# Side-chain changes in a minibinder for TusE

The starting design is a 73-residue minibinder that lays two helices against the bacterial sulfurtransferase TusE.

Target sequence: MAQLKVGDFSLDLDEDGFIQQPEKWDKNVALALAETEGVNELSEKHWKLVNYLREYYQKFGVAPMIRKVCKDTNMKLNEIYELFPSGPAKGACKVAGLPKPTGCV

Starting binder sequence: SRRMLMNTLYELHEDVVEVMDEDKLPYYDEILFHLGSYSNREKRRIIRSFRRAVRENRRRKGLPPSPVAEANQ

Backbone model:
């Protein structure tokens, strides 16, 4: 099991780099995950997307449709991929500490 | 190139949202949500499929052809 090192502690990662202890997620964990995706800083737009995904998942138990993400964050699809080159699933959801989305395996 | 394929898909997304029936949108959203997981060969296949669907639906609705959907490589 791969490990994500966050200061003095570590979290388990699955094969695709998703944390296995989502309850331990915080802003430092998010930054560490972002670094694994080549994202060295989480700008205001990065946080807007990450927070949106977390809030949606907490409320509905599933990831939102990309059309809904774009509408609610006022971002176009290309902007999401610029923020997270791996995309909303393997990029933004991973950094947000959410379960691996099930739609495309 | 990957950048060219991604730019084509970003533009096709706008056409898909504009012309596809509501019951078809979840299929396209799922694909677009996971674009980073597809190879360039798979992206080209997806582009061809999206172009066909957009052309057919625009024709059905009496809309002018989309430049992105009509482009062939």
């Amino acid at each position: 099991m791969a490990q994500l090192k966050v200061g003095d502690f570590s979290l388990d990662l699955d094969e695709d780099g998703f944390i296995q202890q989502p309850e331990k997620w915080d802003k430092n964990v998010a930054l560490a995950l972002a670094e694994t995706e080549g994202v060295n800083e989480l700008s205001e737009k990065h946080w807007k997307l990450v927070n949106y995904l977390r809030e949606y998942y907490q409320k509905f138990g599933v990831a939102p449709m990309i059309r809904k993400v774009c509408k609610d964050t006022n971002m176009k699809l290309n902007e999401i991929y610029e923020l997270f080159p791996s995309g909303p699933a393997k990029g933004a959801c991973k950094v947000a500490g959410l379960p691996k989305p099930t739609g495309c395996v | 190139s990957r950048r060219m394929l991604m730019n084509t898909l970003y533009e096709l997304h706008e056409d898909v949202v504009e012309v596809m029936d509501e019951d078809k949108l979840p299929y396209y959203d799922e694909i677009l949500f996971h674009l980073g997981s597809y190879s360039n060969r798979e992206k080209r296949r997806i582009i061809r499929s999206f172009r066909r669907a957009v052309r057919e639906n625009r024709r059905r609705k009496g809309l002018p052809p989309s430049p992105v959907a009509e482009a062939n490589q």

On the binder's helix 1, M6, Y10 and H13 cover a patch formed by the target's L77, N78 and Y81. On helix 2, D29 forms a salt bridge with target R67, F33 sits among target I66, P88, A89 and P101, and the backbone at L32 and L35 hydrogen-bonds to target Y81.

All structures and binding effects here come from computed models of the complex, not from measurement. Each mutant is built on, and compared with, the best design so far, called the current lead.

## Y10F, P26L and L35W

This mutant is expected to be a weaker binder. The original side chains touch target L77, N78 and Y81 (Y10), M65 (P26) and Y81 (L35). The mutant cannot be placed reliably, and no single change can be blamed.

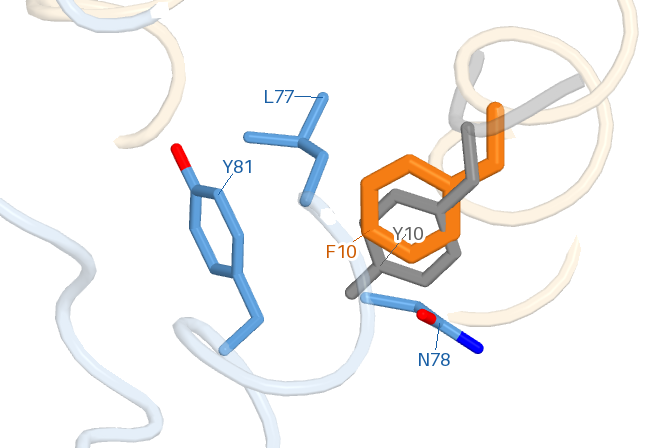
Y10F near target L77, N78 and Y81, with the old side chain gray, the new one orange and target residues blue. Throughout, dashed lines are the polar contacts of just the one model drawn; the description keeps to bonds found in a majority of the models.

## H13F, F33P and Y38Q

Weaker binding is expected here too. H13 touches target L77, Y38 touches target C104, and F33 fills a largely nonpolar site. The mutant's position is uncertain. Proline removes that ring and can disrupt a helix, making F33P a plausible but unproven cause.

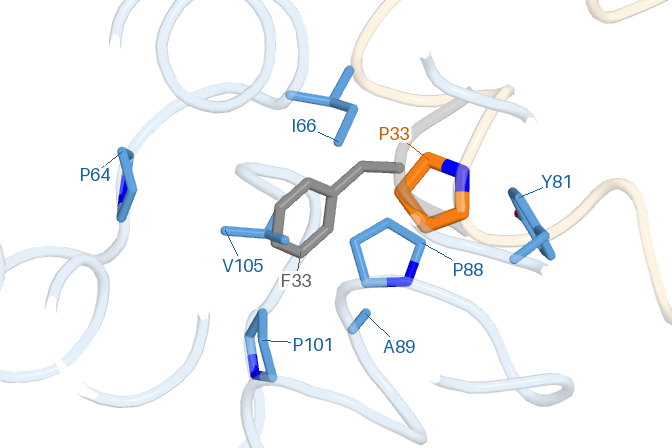
F33P with target I66, P88, A89 and P101.

## L35I

Isoleucine is expected to make a weaker binder. L35 rests against target Y81, while the mutant has no dependable placement. Isoleucine is the same size but branches nearer the backbone, so shape may matter here.

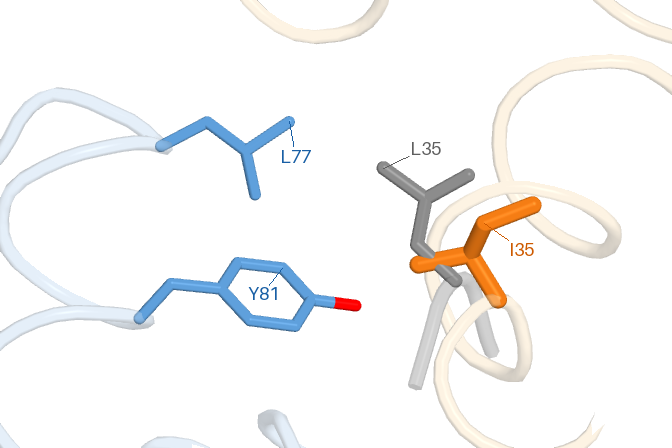
L35I beside target L77 and Y81.

## H13F

Alone, H13F is expected to give a stronger binder, and it becomes the current lead. Histidine touches only target L77, whereas phenylalanine also reaches I66 and R67. The larger, nonpolar ring probably covers this surface better, offsetting a lost hydrogen bond from binder H34 to the target's C104 backbone.

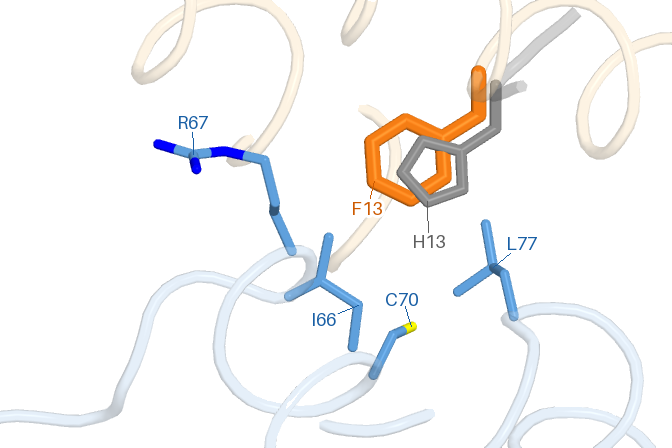
H13F among target I66, R67, C70 and L77.

## Y10V

A much weaker binder is expected. Y10 spans target L77, N78 and Y81, and with valine no reliable complex emerges. Valine is probably too short to replace the ring.

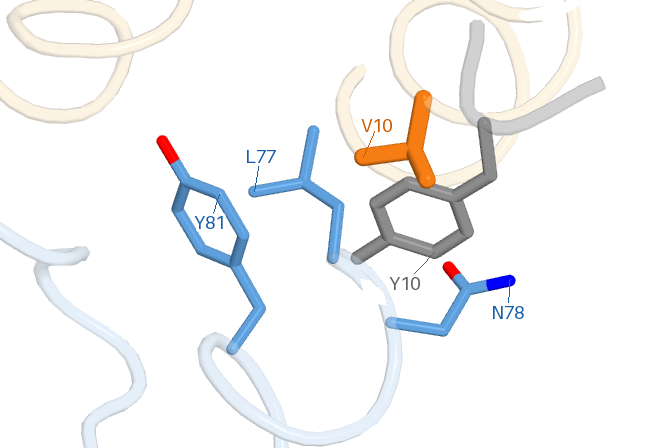
Y10V facing target L77, N78 and Y81.

## L25F

This mutant is expected to be a much weaker binder. L25 lies along target R67, whose long stem can accept nonpolar contact. A rigid ring may crowd that spot, though the mutant's placement is too uncertain to tell.

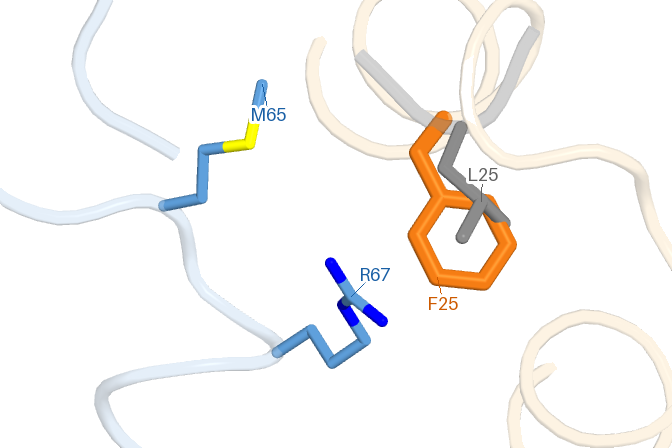
L25F near target M65 and R67.

## Y10Q, L25V and D29A

Together these changes are expected to weaken binding greatly. They remove the ring at 10, shorten the side chain beside target R67, and delete D29's hydrogen bonds to the backbone of target I66 and R67. Any of these could explain why the mutant finds no clear position.

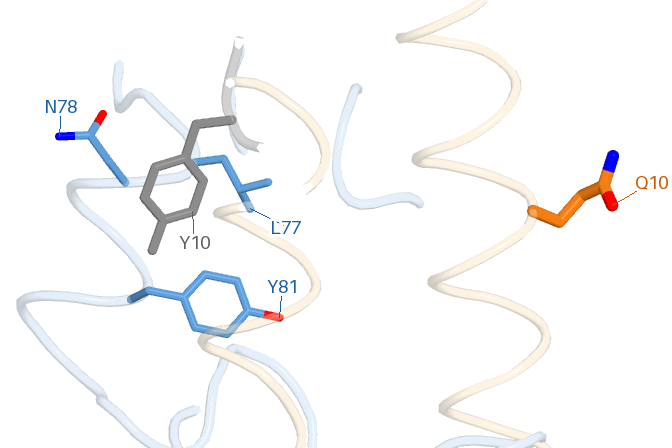
Y10Q by target L77, N78 and Y81, with the mutant laid onto the earlier design's pose.

## E22K

The charge reversal is expected to produce a weaker binder. E22 only grazes target R67, and K22 makes no lasting contact. Binder F13 also loses touch with target I66. Lysine may be repelled by the arginine that glutamate attracts.

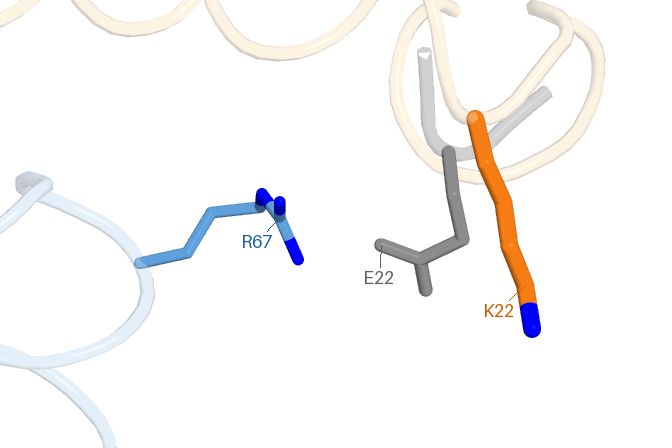
E22K near target R67.

## L35Q

With glutamine, the design is expected to be a much weaker binder and cannot be placed dependably. A polar amide is probably a poor substitute for leucine against the ring of target Y81.

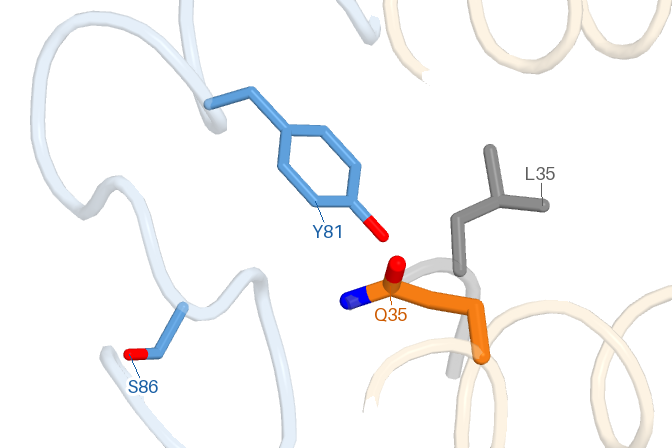
L35Q with target Y81 and S86.

## L32N

Binding is expected to be much weaker. L32 makes a hydrophobic contact with target L77, and its backbone bonds to target Y81. The mutant's contacts are uncertain, but the smaller, polar asparagine seems ill suited to facing a leucine.

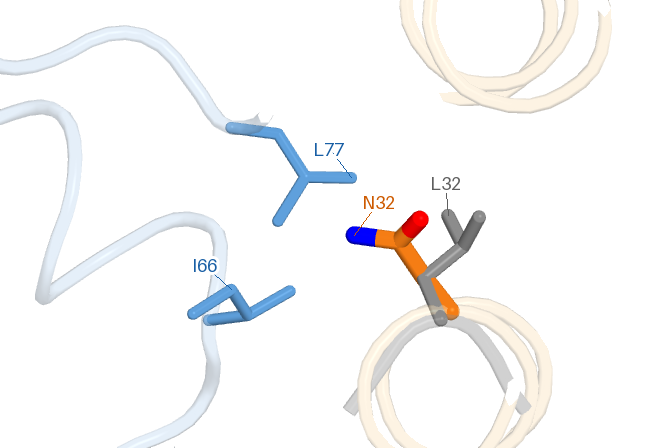
L32N by target I66 and L77, with the mutant laid onto the earlier design's pose.

## Y10I

This is expected to be a much weaker binder, again without a reliable placement. Like valine, isoleucine is hydrophobic but lacks tyrosine's flat ring and hydroxyl, so hydrophobicity alone appears insufficient against target L77, N78 and Y81.

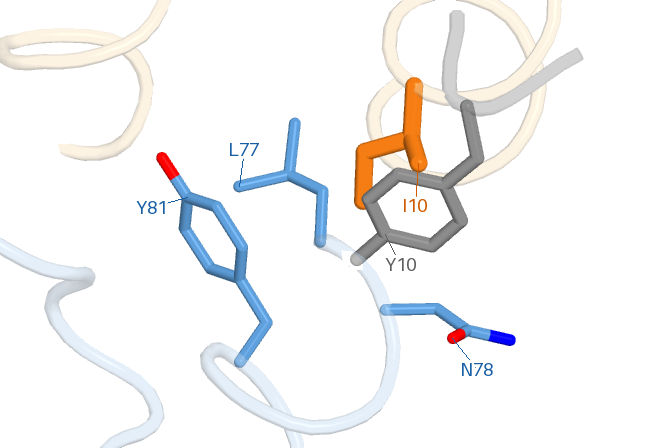
Y10I facing target L77, N78 and Y81.

## G36Q

Adding a side chain here is expected to make a much weaker binder. G36 just brushes target Y81 and S86, and the mutant has no settled position. Glycine may allow a close approach that glutamine blocks.

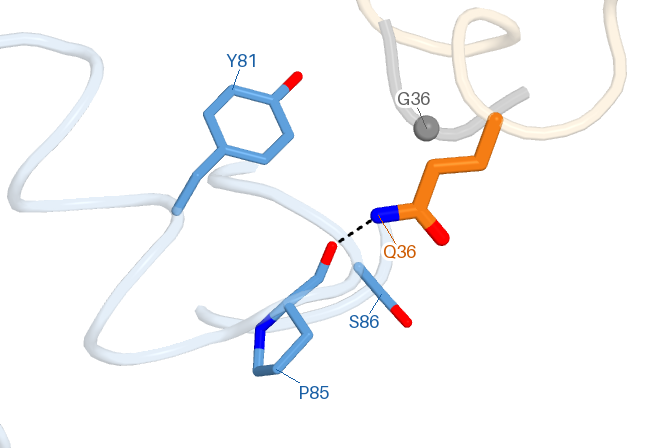
G36Q near target Y81, P85 and S86.

## P26F

The mutant is expected to be a weaker binder. P26 has only marginal contact with target M65 in the current lead, and the mutant's placement is uncertain, so the contacts do not explain the result.

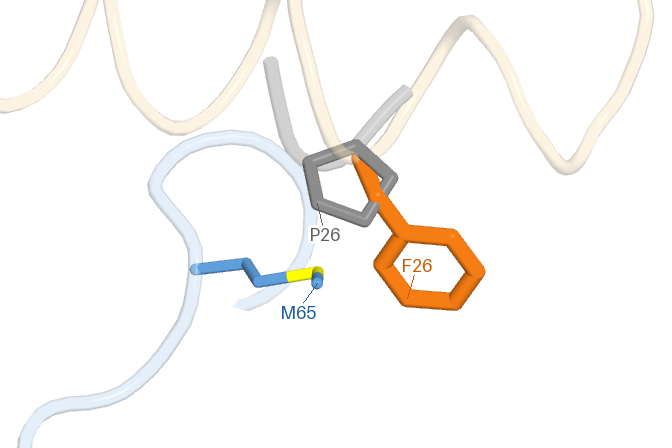
P26F beside target M65.

## V17A

Trimming valine to alanine is expected to yield a weaker binder. V17 leans on target R67, while the mutant gives no dependable complex. Even this small nonpolar contact may help to seat helix 1.

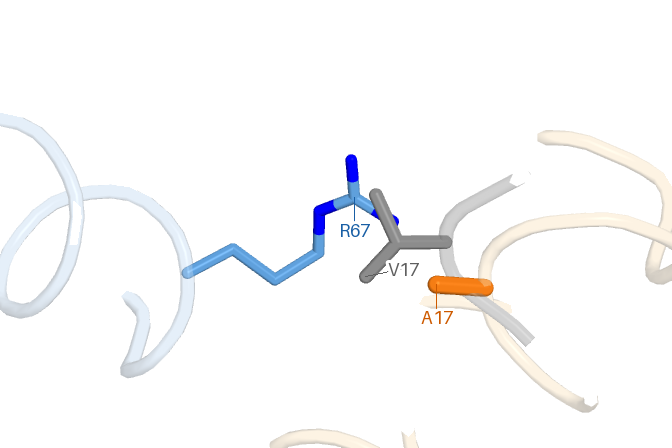
V17A near target R67.

## S37E

S37E is expected to be a stronger binder and joins H13F in the current lead. Serine hardly reaches target K90, but the longer glutamate lies against it. Opposite charges probably help, although no salt bridge is seen.

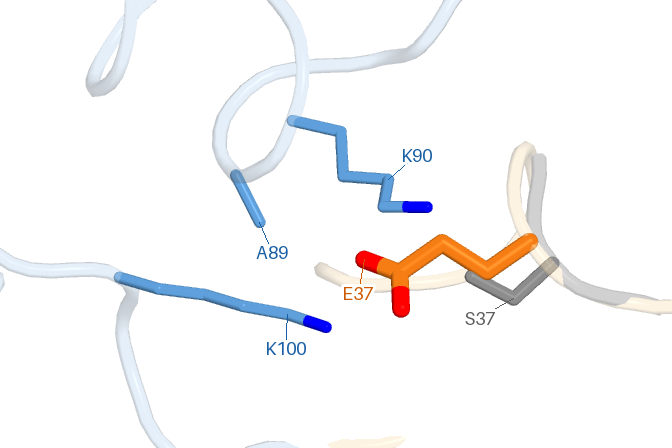
S37E with target A89, K90 and K100.

## E30N

A stronger binder is expected, so this change is also carried forward. E30 touches target G103 and hydrogen-bonds to the C104 backbone. N30 touches both residues without that bond, and binder F13 loses contact with target L77. The contacts do not clearly explain the gain, though a shorter, neutral side chain may suit this loop.

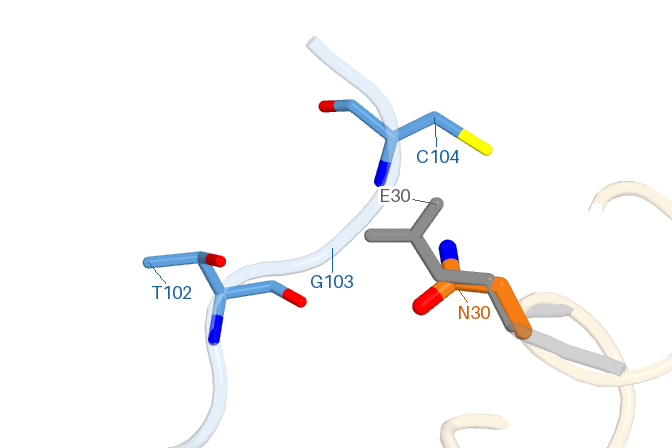
E30N along target T102, G103 and C104.

## F13Q, N30S and H34Y

The combination is expected to be a weaker binder. Q13 touches target L77 in place of I66 and R67, and S30 lets go of target G103 and C104. Y34 trades histidine's contacts with target P101 and G103 for A89, T102 and a hydrogen bond to the P101 backbone. Binder L25 also regains target R67. The losses may outweigh these gains, but the changes cannot be judged separately.

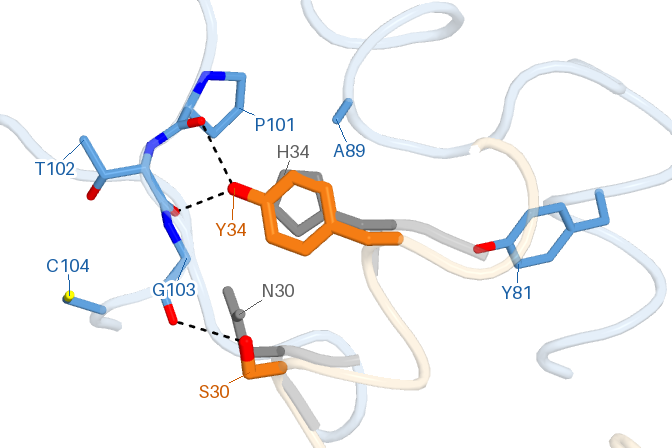
H34Y and N30S near target A89, P101, T102, G103 and C104.

## L35A

Alanine is expected to give a weaker binder. It keeps the backbone hydrogen bond to target Y81 but loses leucine's side-chain contact. Binder F33 also loses its backbone bond to Y81, and N30 its contact with target C104. As the isoleucine and glutamine mutants suggest, leucine's particular fit seems to matter.

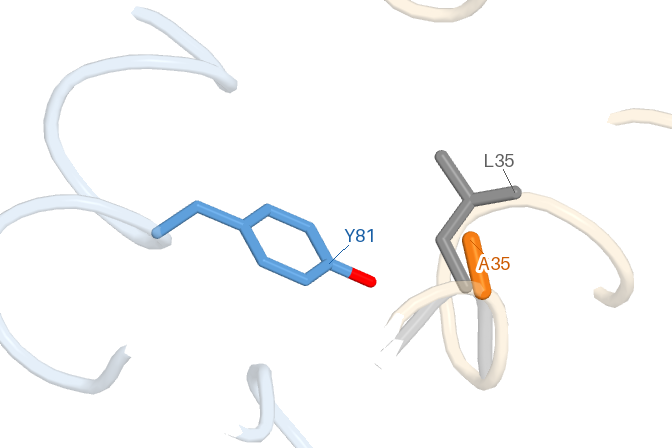
L35A beside target Y81.

## L32F, Y38K and N72A

This mutant is expected to be a much stronger binder and becomes the current lead. F32 keeps leucine's contact with target L77 and the backbone bond to target Y81, while binder F13 regains L77. Positions 38 and 72 make no persistent target contact before or after. The larger ring at 32 may tighten the hydrophobic cluster, but nothing isolates it from the other changes.

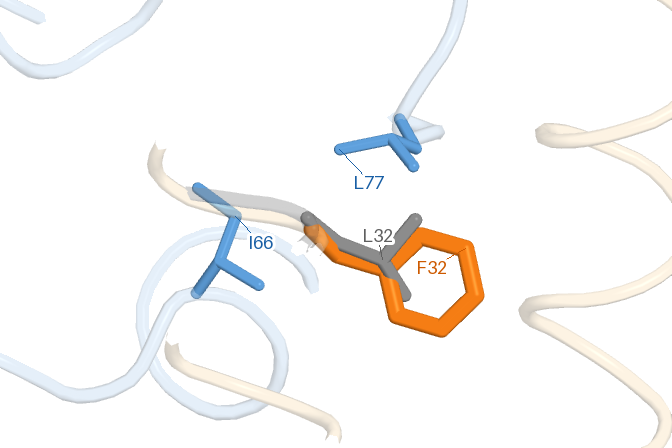
L32F with target I66 and L77.

## The resulting design

The best design overall carries H13F, E30N, L32F, S37E, Y38K and N72A, and is expected to be a much stronger binder than the starting design.

Final binder sequence: SRRMLMNTLYELFEDVVEVMDEDKLPYYDNIFFHLGEKSNREKRRIIRSFRRAVRENRRRKGLPPSPVAEAAQ

In its well-defined predicted interface, F13 extends to target C70, E22 forms a salt bridge with target R67, and R2 hydrogen-bonds to the target's P85 backbone.

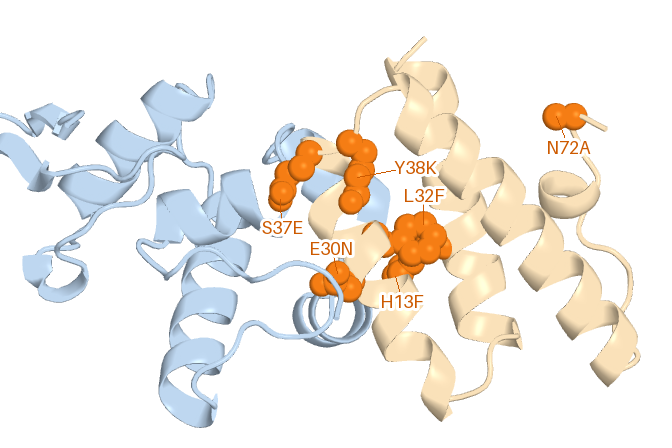
The final complex, with the target pale blue, the binder pale orange and the changed side chains as orange spheres.

## What TusE wants from a binder

The predictions favor broad hydrophobic coverage of target I66, L77 and Y81, with tyrosine at binder position 10, phenylalanine at 13 and leucine at 35. Position 32 favors a nonpolar side chain, with phenylalanine supported only in combination. The F33 ring and D29's hydrogen bonds also persist in the final model, though neither is tested alone.

Around this core, the predictions favor the binder's V17, L25 and acidic E22 near target R67, glutamate at 37 beside target K90, and asparagine at 30 against the target's G103 and C104.

They disfavor smaller aliphatic residues at 10, polar amides at 32 or 35, trimming at 17 or 35, a positive charge at 22, and added bulk at 25, 26 or 36.